# A minibinder against phosphoserine phosphatase

Target, phosphoserine phosphatase: MIKLCVFDFDATLMDGETIDILATAHGKGNQISEITRYAMAGELDFFESLQKRVSFLKGMSYKKVLELGSTLPLMHGAHELIQYLKSKNIQIVIFSGGFHEGIDPAMQKLGINLGFANYLHHKNDILTGLIGGEIMFSNSKGLMLQRLKSFLNLKTDEVMCVGDGANDLAMFNESGLKIAFCAKEILRSQADICIDIKDLKEIIKVI

Starting minibinder, 78 residues: MSEEEKRRKRQLKIAKKFKKELKKLLRDNPPFVKNEDGEIVLVDDDGEELPEDEGKDYADFAFGLLDRIPDALEKLVK

Backbone model:
């Protein structure tokens, strides 16, 4: 029945917000954290605010970004859930409005073969404050899921999604099973199942 | 041609079309905007046009990243 599971990364597979972690290390945590909260709650456009938030990272060492990205804390139960999905021959993809610098090391640790996100633009090992990549806009996750379903020849009812925030609404609209994980109210109201215990193993019980 | 080969040829066409669609979406949206002369330019977070060499460097970066889409999708089909 389910053949594909698409995960959000921040606050879902990873226990935190990557951009807030980077910002704190760069001394900009206070400037960014409120913007991130409002955007995840749907009170600001998440992807328009992404350009603003990344601009605060201008001047940060790219080597430091890669170090921080390699040590992001994985969500409790992530390994168990991923292993369970693999045992059911369910393909797994990450769609993140964040950065490959964070999701790529996490994918390696979790054994996930494919993720889509953005990259932090840099010159001479220094962030320019610009961002580019695969998930730049409010409709990006929805468009990507539409095309991924076509590529894999999947029906909507064969696809599940797991997310926490407003930036996951577009992919929910393209999926058959919508799981809100410790999620903001805007996403909960559109979910088929809400998990409120901060442990991804709880998803195994309901799929 | 085998059914497997037909399916893979279709998948490649879909992946290439997807790449082109993402490039169009990027070109048509912030930080890329049309100026008063109708040219596509890059703007900073205050809406001010960046110098041409900085805009070109970023554009090469951002559009180049999307060239990876077809190969990335192939990872799902072994």
């Amino acid at each position: 029945m389910i053949k594909l599971c698409v995960f959000d990364f921040d606050a879902t597979l990873m226990d935190g917000e990557t951009i807030d972690i980077l910002a704190t290390a760069h001394g900009k945590g206070n400037q960014i954290s409120e913007i991130t909260r409002y955007a995840m709650a749907g009170e600001l456009d998440f992807f328009e605010s992404l350009q603003k938030r990344v601009s605060f990272l201008k001047g940060m060492s790219y080597k430091k970004v890669l170090e921080l990205g390699s040590t992001l804390p994985l969500m409790h139960g992530a390994h168990e859930l991923i292993q369970y999905l693999k045992s059911k021959n369910i393909q797994i993809v990450i769609f993140s409005g964040g950065f490959h610098e964070g999701i790529d090391p996490a994918m390696q640790k979790l054994g996930i073969n494919l993720g889509f996100a953005n990259y932090l633009h840099h010159k001479n090992d220094i962030l320019t404050g610009l961002i580019g990549g695969e998930i730049m806009f409010s409709n990006s996750k929805g468009l990507m899921l539409q095309r991924l379903k076509s590529f894999l020849n999947l029906k909507t009812d064969e696809v599940m999604c797991v997310g926490d925030g407003a930036n996951d609404l577009a992919m929910f609209n393209e999926s058959g099973l919508k799981i809100a994980f410790c999620a903001k109210e805007i996403l909960r109201s559109q979910a088929d199942i809400c998990i409120d215990i901060k442990d991804l193993k709880e998803i195994i019980k309901v799929i | 041609m085998s059914e497997e080969e037909k399916r893979r040829k279709r998948q490649l066409k879909i992946a290439k079309k997807f790449k082109k669609e993402l490039k169009k979406l990027l070109r048509d949206n912030p930080p890329f905007v049309k100026n008063e002369d109708g040219e596509i330019v890059l703007v900073d977070d205050d809406g001010e046009e960046l110098p041409e060499d900085e805009g070109k460097d970023y554009a090469d970066f951002a559009f180049g990243l999307l060239d990876r889409i077809p190969d990335a999708l192939e990872k799902l089909v072994k």

The site spans helices, strands and loops of the target. Binder helix 1 runs past target F137, L143, R147, S150 and F151. Binder helix 2 crosses target H121, Y119 and F116, then ends near F151 too. Between the helices, the binder's strands and loops form a rim near target L130.

Every structure and binding effect described here is computed, and none has been measured. Each variant is compared with its parent, the best design up to that point. Mutations always refer to the binder.

## The two helices

What does E21→W/A72→Y do, with an aromatic residue added to each helix?

Prediction: The variant is expected to be a much weaker binder. In the parent, E21 forms a salt bridge with target R147 and rests against target L143, while A72 touches target F116. Tryptophan gives up the charge pair, and either ring might crowd its neighbours. No reliable binding pose emerges to distinguish these possibilities.

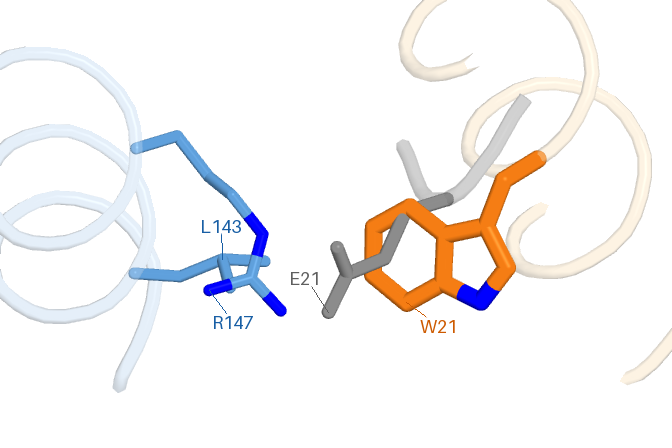
E21→W overlaid on the parent's pose near target L143 and R147, with the old side chain gray, the new one orange and target residues blue. Throughout, dashed lines are the polar contacts of just the one model drawn; the text counts only contacts that most of the models share.

How does E21→L/Y58→A fare, again changing both helices?

Prediction: The modelled interaction gets much weaker, and the binder cannot be placed with confidence. The parent's Y58 lies against target H121, L130 and I131 and hydrogen-bonds to the I131 backbone. Alanine lacks both ring and hydroxyl, while leucine at 21 cannot form the salt bridge. Either loss could matter.

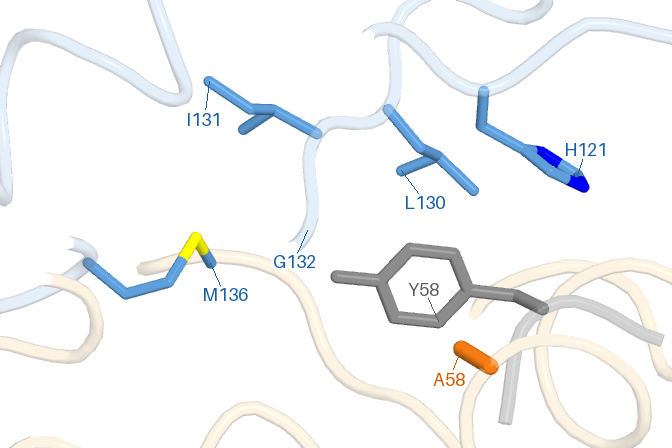
Y58→A overlaid on the parent's pose, with target H121, L130 and I131.

What happens with A72→K alone, in helix 2?

Prediction: This variant is expected to be a stronger binder and becomes the parent. K72 keeps alanine's contact with target F116, adds packing against target L114, hydrogen-bonds to the backbone of target G115 and forms a salt bridge with target E134. Lysine probably suits this spot because its hydrocarbon stem covers nonpolar surface while its charged tip reaches polar partners.

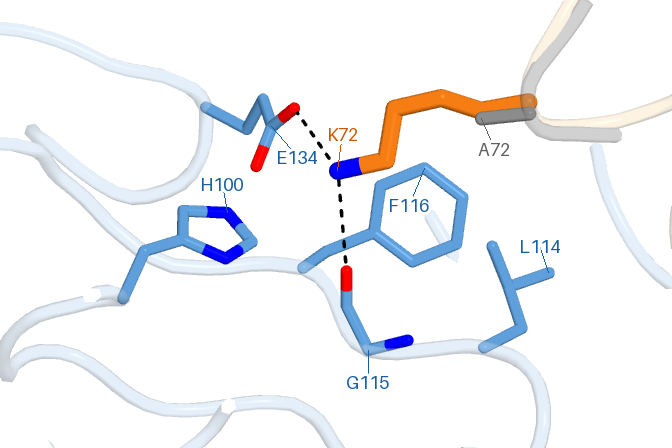
A72→K among target L114, G115, F116 and E134.

What follows from L22→H/K72→I, one mutation in each helix?

Prediction: A much weaker binder is expected, with no dependable pose. Isoleucine is nonpolar and cannot reproduce the hydrogen bond or salt bridge of K72. Binder L22 only grazes target E134, L143 and M144, but a polar ring there could also disturb the binder's own packing.

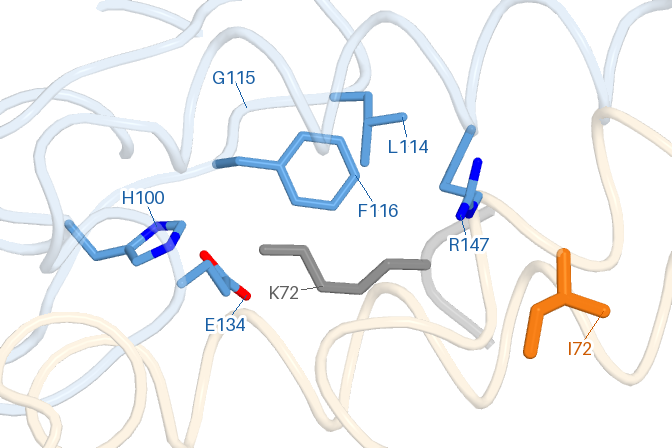
K72→I overlaid on the parent's pose, with target G115, F116 and E134.

What is the effect of F61→K, in helix 2?

Prediction: The modelled interaction becomes far weaker. Binder F61 sits against target Y119 and H121, whereas K61 holds no consistent contact and the binder adopts a different pose. This single mutation shows that the position matters in the model, probably because a flat, nonpolar ring fits those target rings better than a flexible, charged chain.

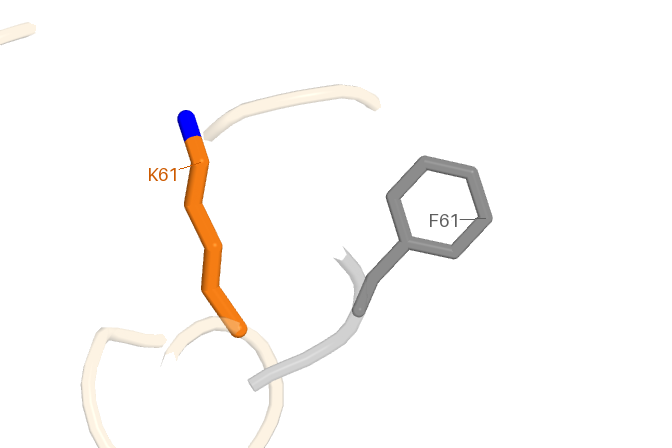
F61→K, with the parent overlaid on the variant's pose.

How does L25→W/K72→V compare, with one residue changed per helix?

Prediction: It is expected to be a much weaker binder, and its placement is uncertain. Binder L25 leans on target F137, where tryptophan may be too bulky. Valine at 72 has neither the reach nor the charge to pair with target E134. The two effects cannot be separated.

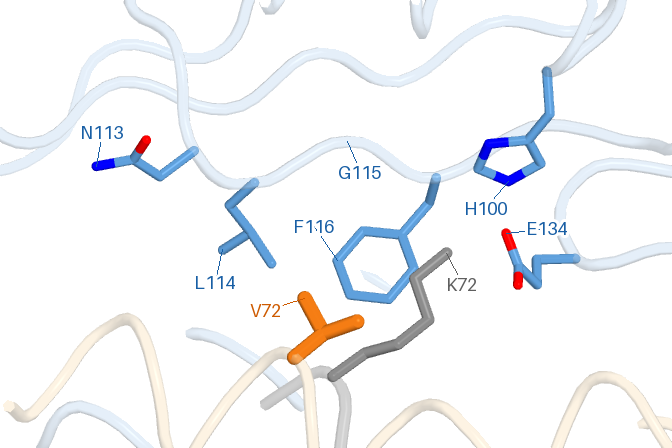
K72→V beside target L114, G115, F116 and E134.

## The patch around target F151 and its flanks

What does R7→E/L73→W do, early in helix 1 and late in helix 2?

Prediction: The modelled interaction gets stronger, and both mutations carry forward. R7 has no steady partner, but E7 hydrogen-bonds to target N153. In the parent, L73 touches target F151, while W73 spreads across target F116, R147, L148 and F151. The larger ring plausibly fills this patch better, though neither mutation is tested alone. Elsewhere, binder R10 gains a hydrogen bond to the target F151 backbone, and binder D57 loses a salt bridge with target K123.

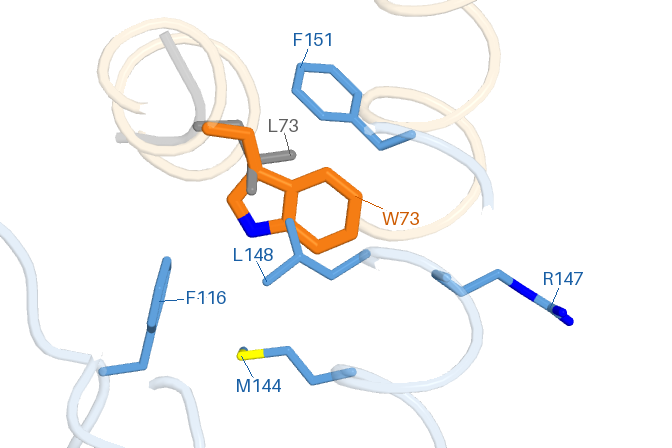
L73→W among target F116, R147, L148 and F151.

What about Q11→A/D57→H, which changes a polar residue in each helix?

Prediction: The variant is expected to bind much more weakly. Binder Q11 lies against target F151 and hydrogen-bonds to its backbone, while binder D57 hydrogen-bonds to target H121. Alanine cannot make the former bond, and histidine may not preserve the latter. There is no trustworthy pose to confirm either loss.

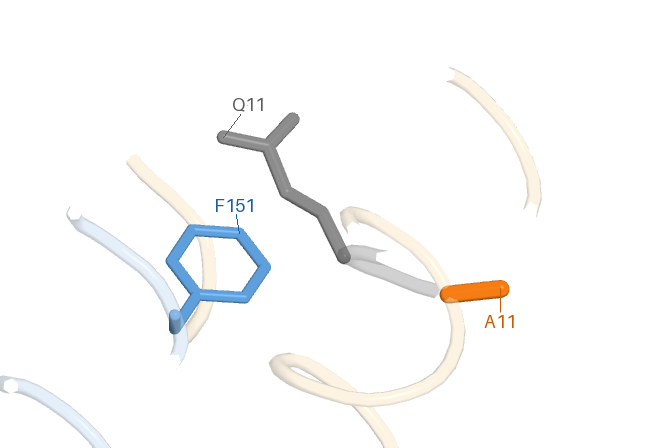
Q11→A overlaid on the parent's pose, beside target F151.

How does the design respond to L22→K/W73→L, in helices 1 and 2?

Prediction: The modelled interaction weakens sharply, leaving no reliable pose. Returning to leucine at 73 probably gives up tryptophan's broad coverage. L22 only brushes target E134, yet lysine brings a charge among the nonpolar residues of helix 1, which may add to the cost.

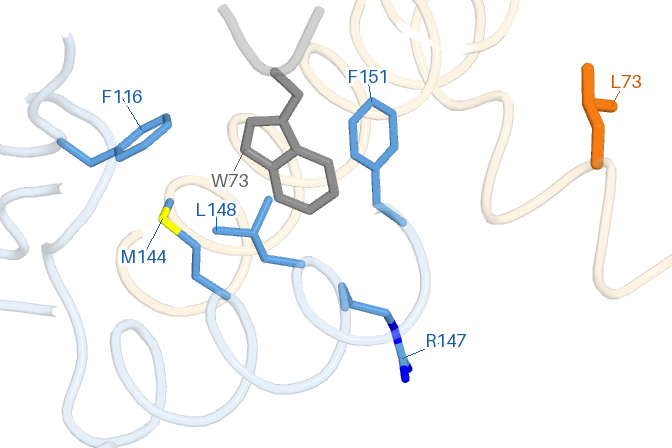
W73→L overlaid on the parent's pose, with target F116, R147, L148 and F151.

What comes of F18→M/E74→R, also split between the helices?

Prediction: This is expected to be a far weaker binder, with an unresolved pose. Binder F18 fits against target L143, M144 and R147, and flexible methionine may fill that space less well than a ring. Binder E74 hardly meets target F151, but reversing its charge could also contribute.

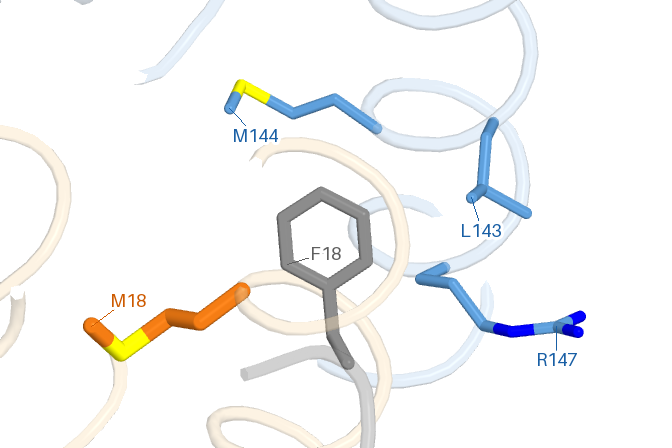
F18→M overlaid on the parent's pose, with target L143, M144 and R147.

What if neighbours in helix 2 change together, as K72→V/W73→M?

Prediction: The modelled interaction gets much weaker, and no convincing pose is found. Valine cannot make lysine's polar links to target G115 and E134. Methionine stays nonpolar but offers less surface than tryptophan to the patch between target F116 and F151. Nonpolar character alone seems insufficient for this pair.

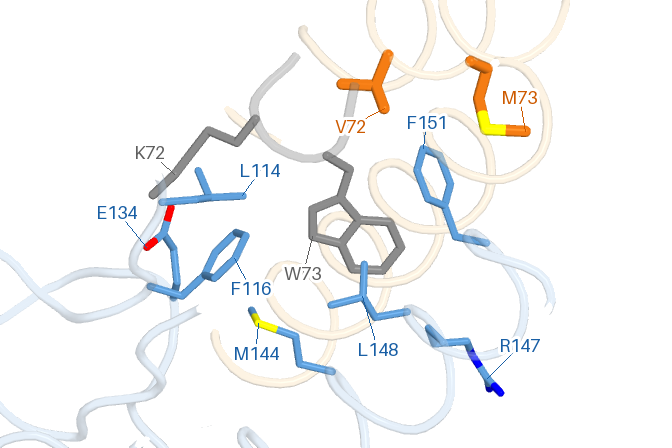
K72→V/W73→M overlaid on the parent's pose, with target F116, E134, R147 and F151.

Where does L12→N/Y58→W, with a mutation in each helix, leave the design?

Prediction: Binding is expected to be much weaker, and the pose is uncertain. Tryptophan is aromatic, but it is larger than Y58 and lacks the hydroxyl suited to the backbone of target I131. Binder L12 only skims target F151, although asparagine, a poor helix former, might unsettle helix 1.

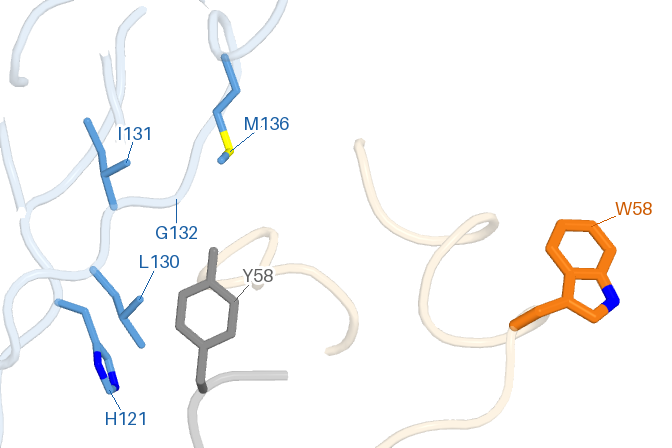
Y58→W overlaid on the parent's pose, with target H121, L130 and I131.

## The rim and the helical faces

What does L42→V/D45→A do, in the binder's second strand and a nearby loop?

Prediction: The variant is expected to be a stronger binder and becomes the new parent. Leucine and valine at 42 both just graze target L130. D45 lightly touches target S55, and A45 lightly touches target Q51 and S55. Packing is lost between binder E21 and target L143, and between binder K72 and target E134. These contacts do not explain the gain.

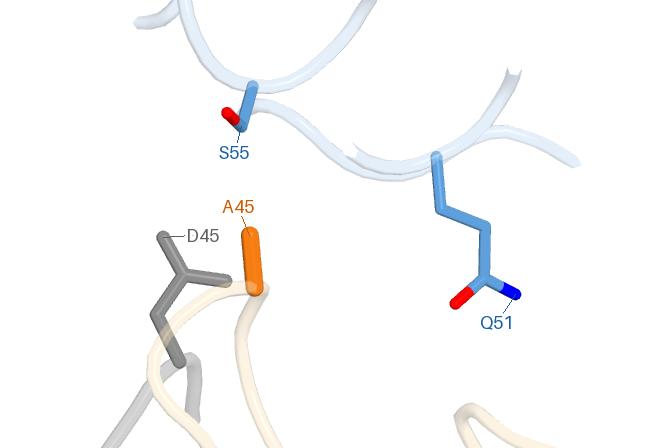
D45→A near target Q51 and S55.

And L50→M, in a binder loop?

Prediction: The modelled interaction is essentially unchanged, so the parent keeps L50. Both side chains make only glancing contact with target L130. New contacts appear elsewhere, including binder N29 with target F47 and binder A45 with target S55 and G129, without a clear benefit.

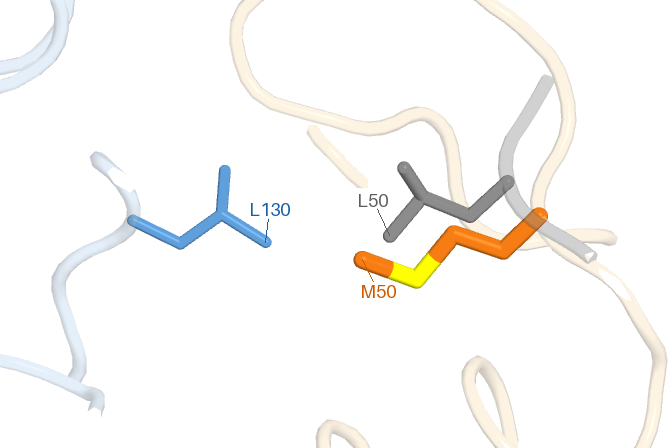
L50→M beside target L130.

How does A15→D/E54→Q fare, in helices 1 and 2?

Prediction: A much weaker binder is expected. A15 sits against target F151, whereas D15 merely brushes target Q91. The pose shifts, and binder R10 and Q11 lose their hydrogen bonds to the target backbone. Position 54 has no steady contact before or after, so the likelier cause is a charge introduced against a nonpolar ring.

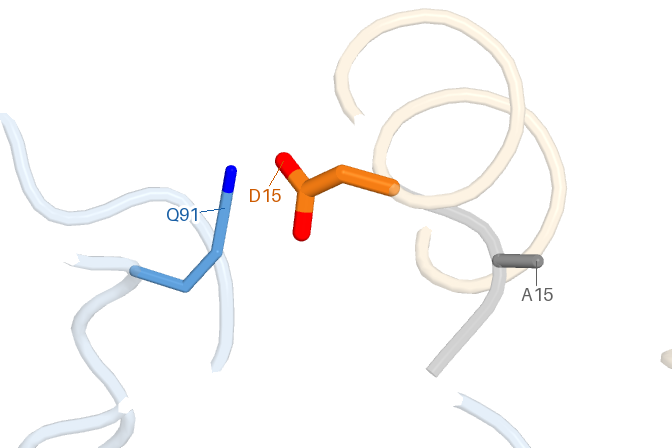
A15→D near target Q91, with the parent overlaid on the variant's pose.

What results from L22→Q/K72→Y, on the two helical faces?

Prediction: The modelled interaction gets far weaker. Y72 retains none of lysine's steady contacts, and position 22 stays marginal, near target E134. The binder shifts, with R10, Q11 and A15 losing interactions with target F151. Losing lysine is a plausible cause, though every variant that alters L22 also fares badly, always alongside another mutation.

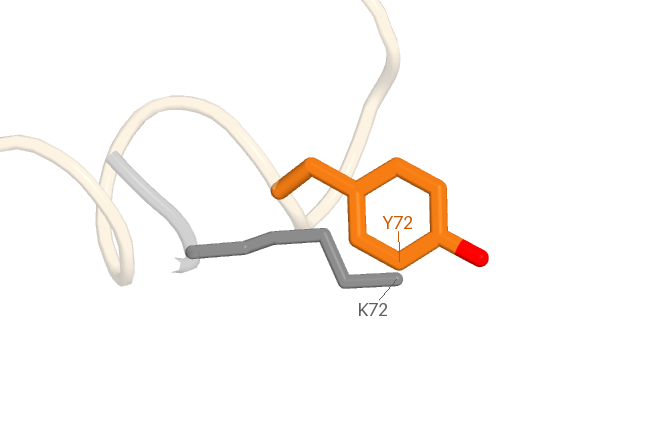
K72→Y, with the parent overlaid on the variant's pose.

What happens with R10→W/I14→Q, a turn apart in helix 1?

Prediction: Binding is expected to stay about the same, and the parent is retained. W10 rests on target S150 in place of arginine's hydrogen bonds to the backbone of target S150 and F151. Q14 loses isoleucine's packing against those residues. Gains elsewhere may compensate: binder E21 touches target L143, and binder R68 hydrogen-bonds to target Y119.

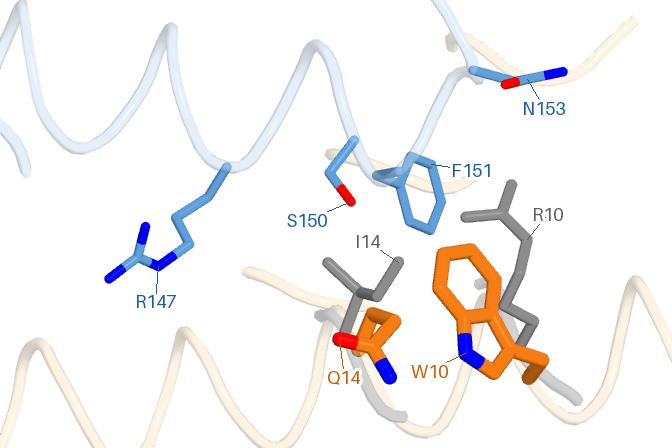
R10→W/I14→Q near target R147, S150, F151 and N153.

How does V42→F/Y58→F compare, in the second strand and helix 2?

Prediction: The modelled interaction gets weaker, so neither mutation is kept. F58 still lies against target H121, L130 and I131 and adds G132, but the hydrogen bond to the I131 backbone disappears. This suggests that tyrosine's hydroxyl is useful, although F42 also loses valine's faint contact with target L130.

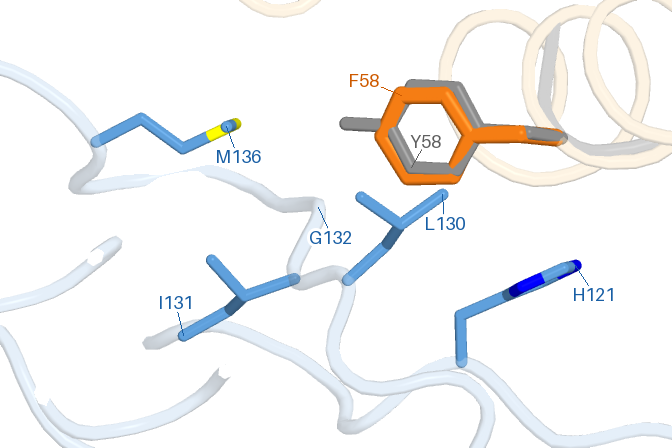
Y58→F among target H121, L130, I131 and G132.

## The whole interface

The best design carries R7→E/L42→V/D45→A/A72→K/L73→W. It is expected to be a much stronger binder than the start, and its interface is modelled with confidence.

Final sequence: MSEEEKERKRQLKIAKKFKKELKKLLRDNPPFVKNEDGEIVVVDADGEELPEDEGKDYADFAFGLLDRIPDKWEKLVK

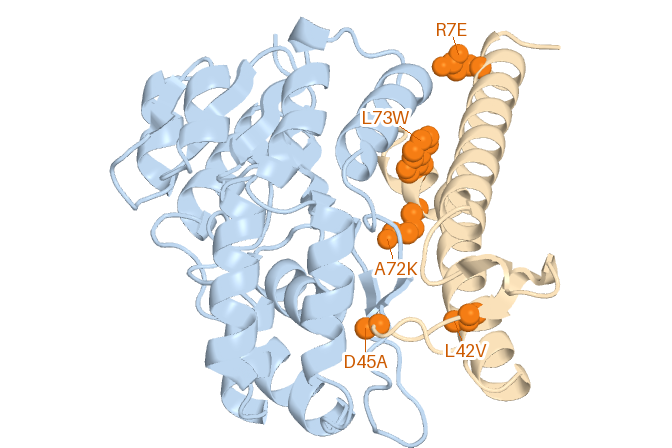
The final complex, with the target pale blue, the binder pale orange and side chains that differ from the start as orange spheres.

On binder helix 2, the predictions favor lysine at 72, combining packing with polar links to target G115 and E134, and phenylalanine over lysine at 61, against target Y119 and H121. Single mutations support both choices. Paired mutations suggest a broad ring at 73 for the patch around target F151, and tyrosine at 58 to reach the backbone of target I131.

On binder helix 1, the favored pattern is Q11 and a small, nonpolar A15 against target F151, an aromatic F18 against target L143 and M144, an acidic E21 opposite target R147, and leucines at 22 and 25. This evidence also comes from paired mutations. Binder positions 10, 14 and 50 tolerate the substitutions tried, and the smaller V42 and A45 are favored together for unclear reasons.

The predictions argue against placing charge at 15 or 61, removing the polar tips at 58 and 72, or assuming that a larger ring helps wherever it goes.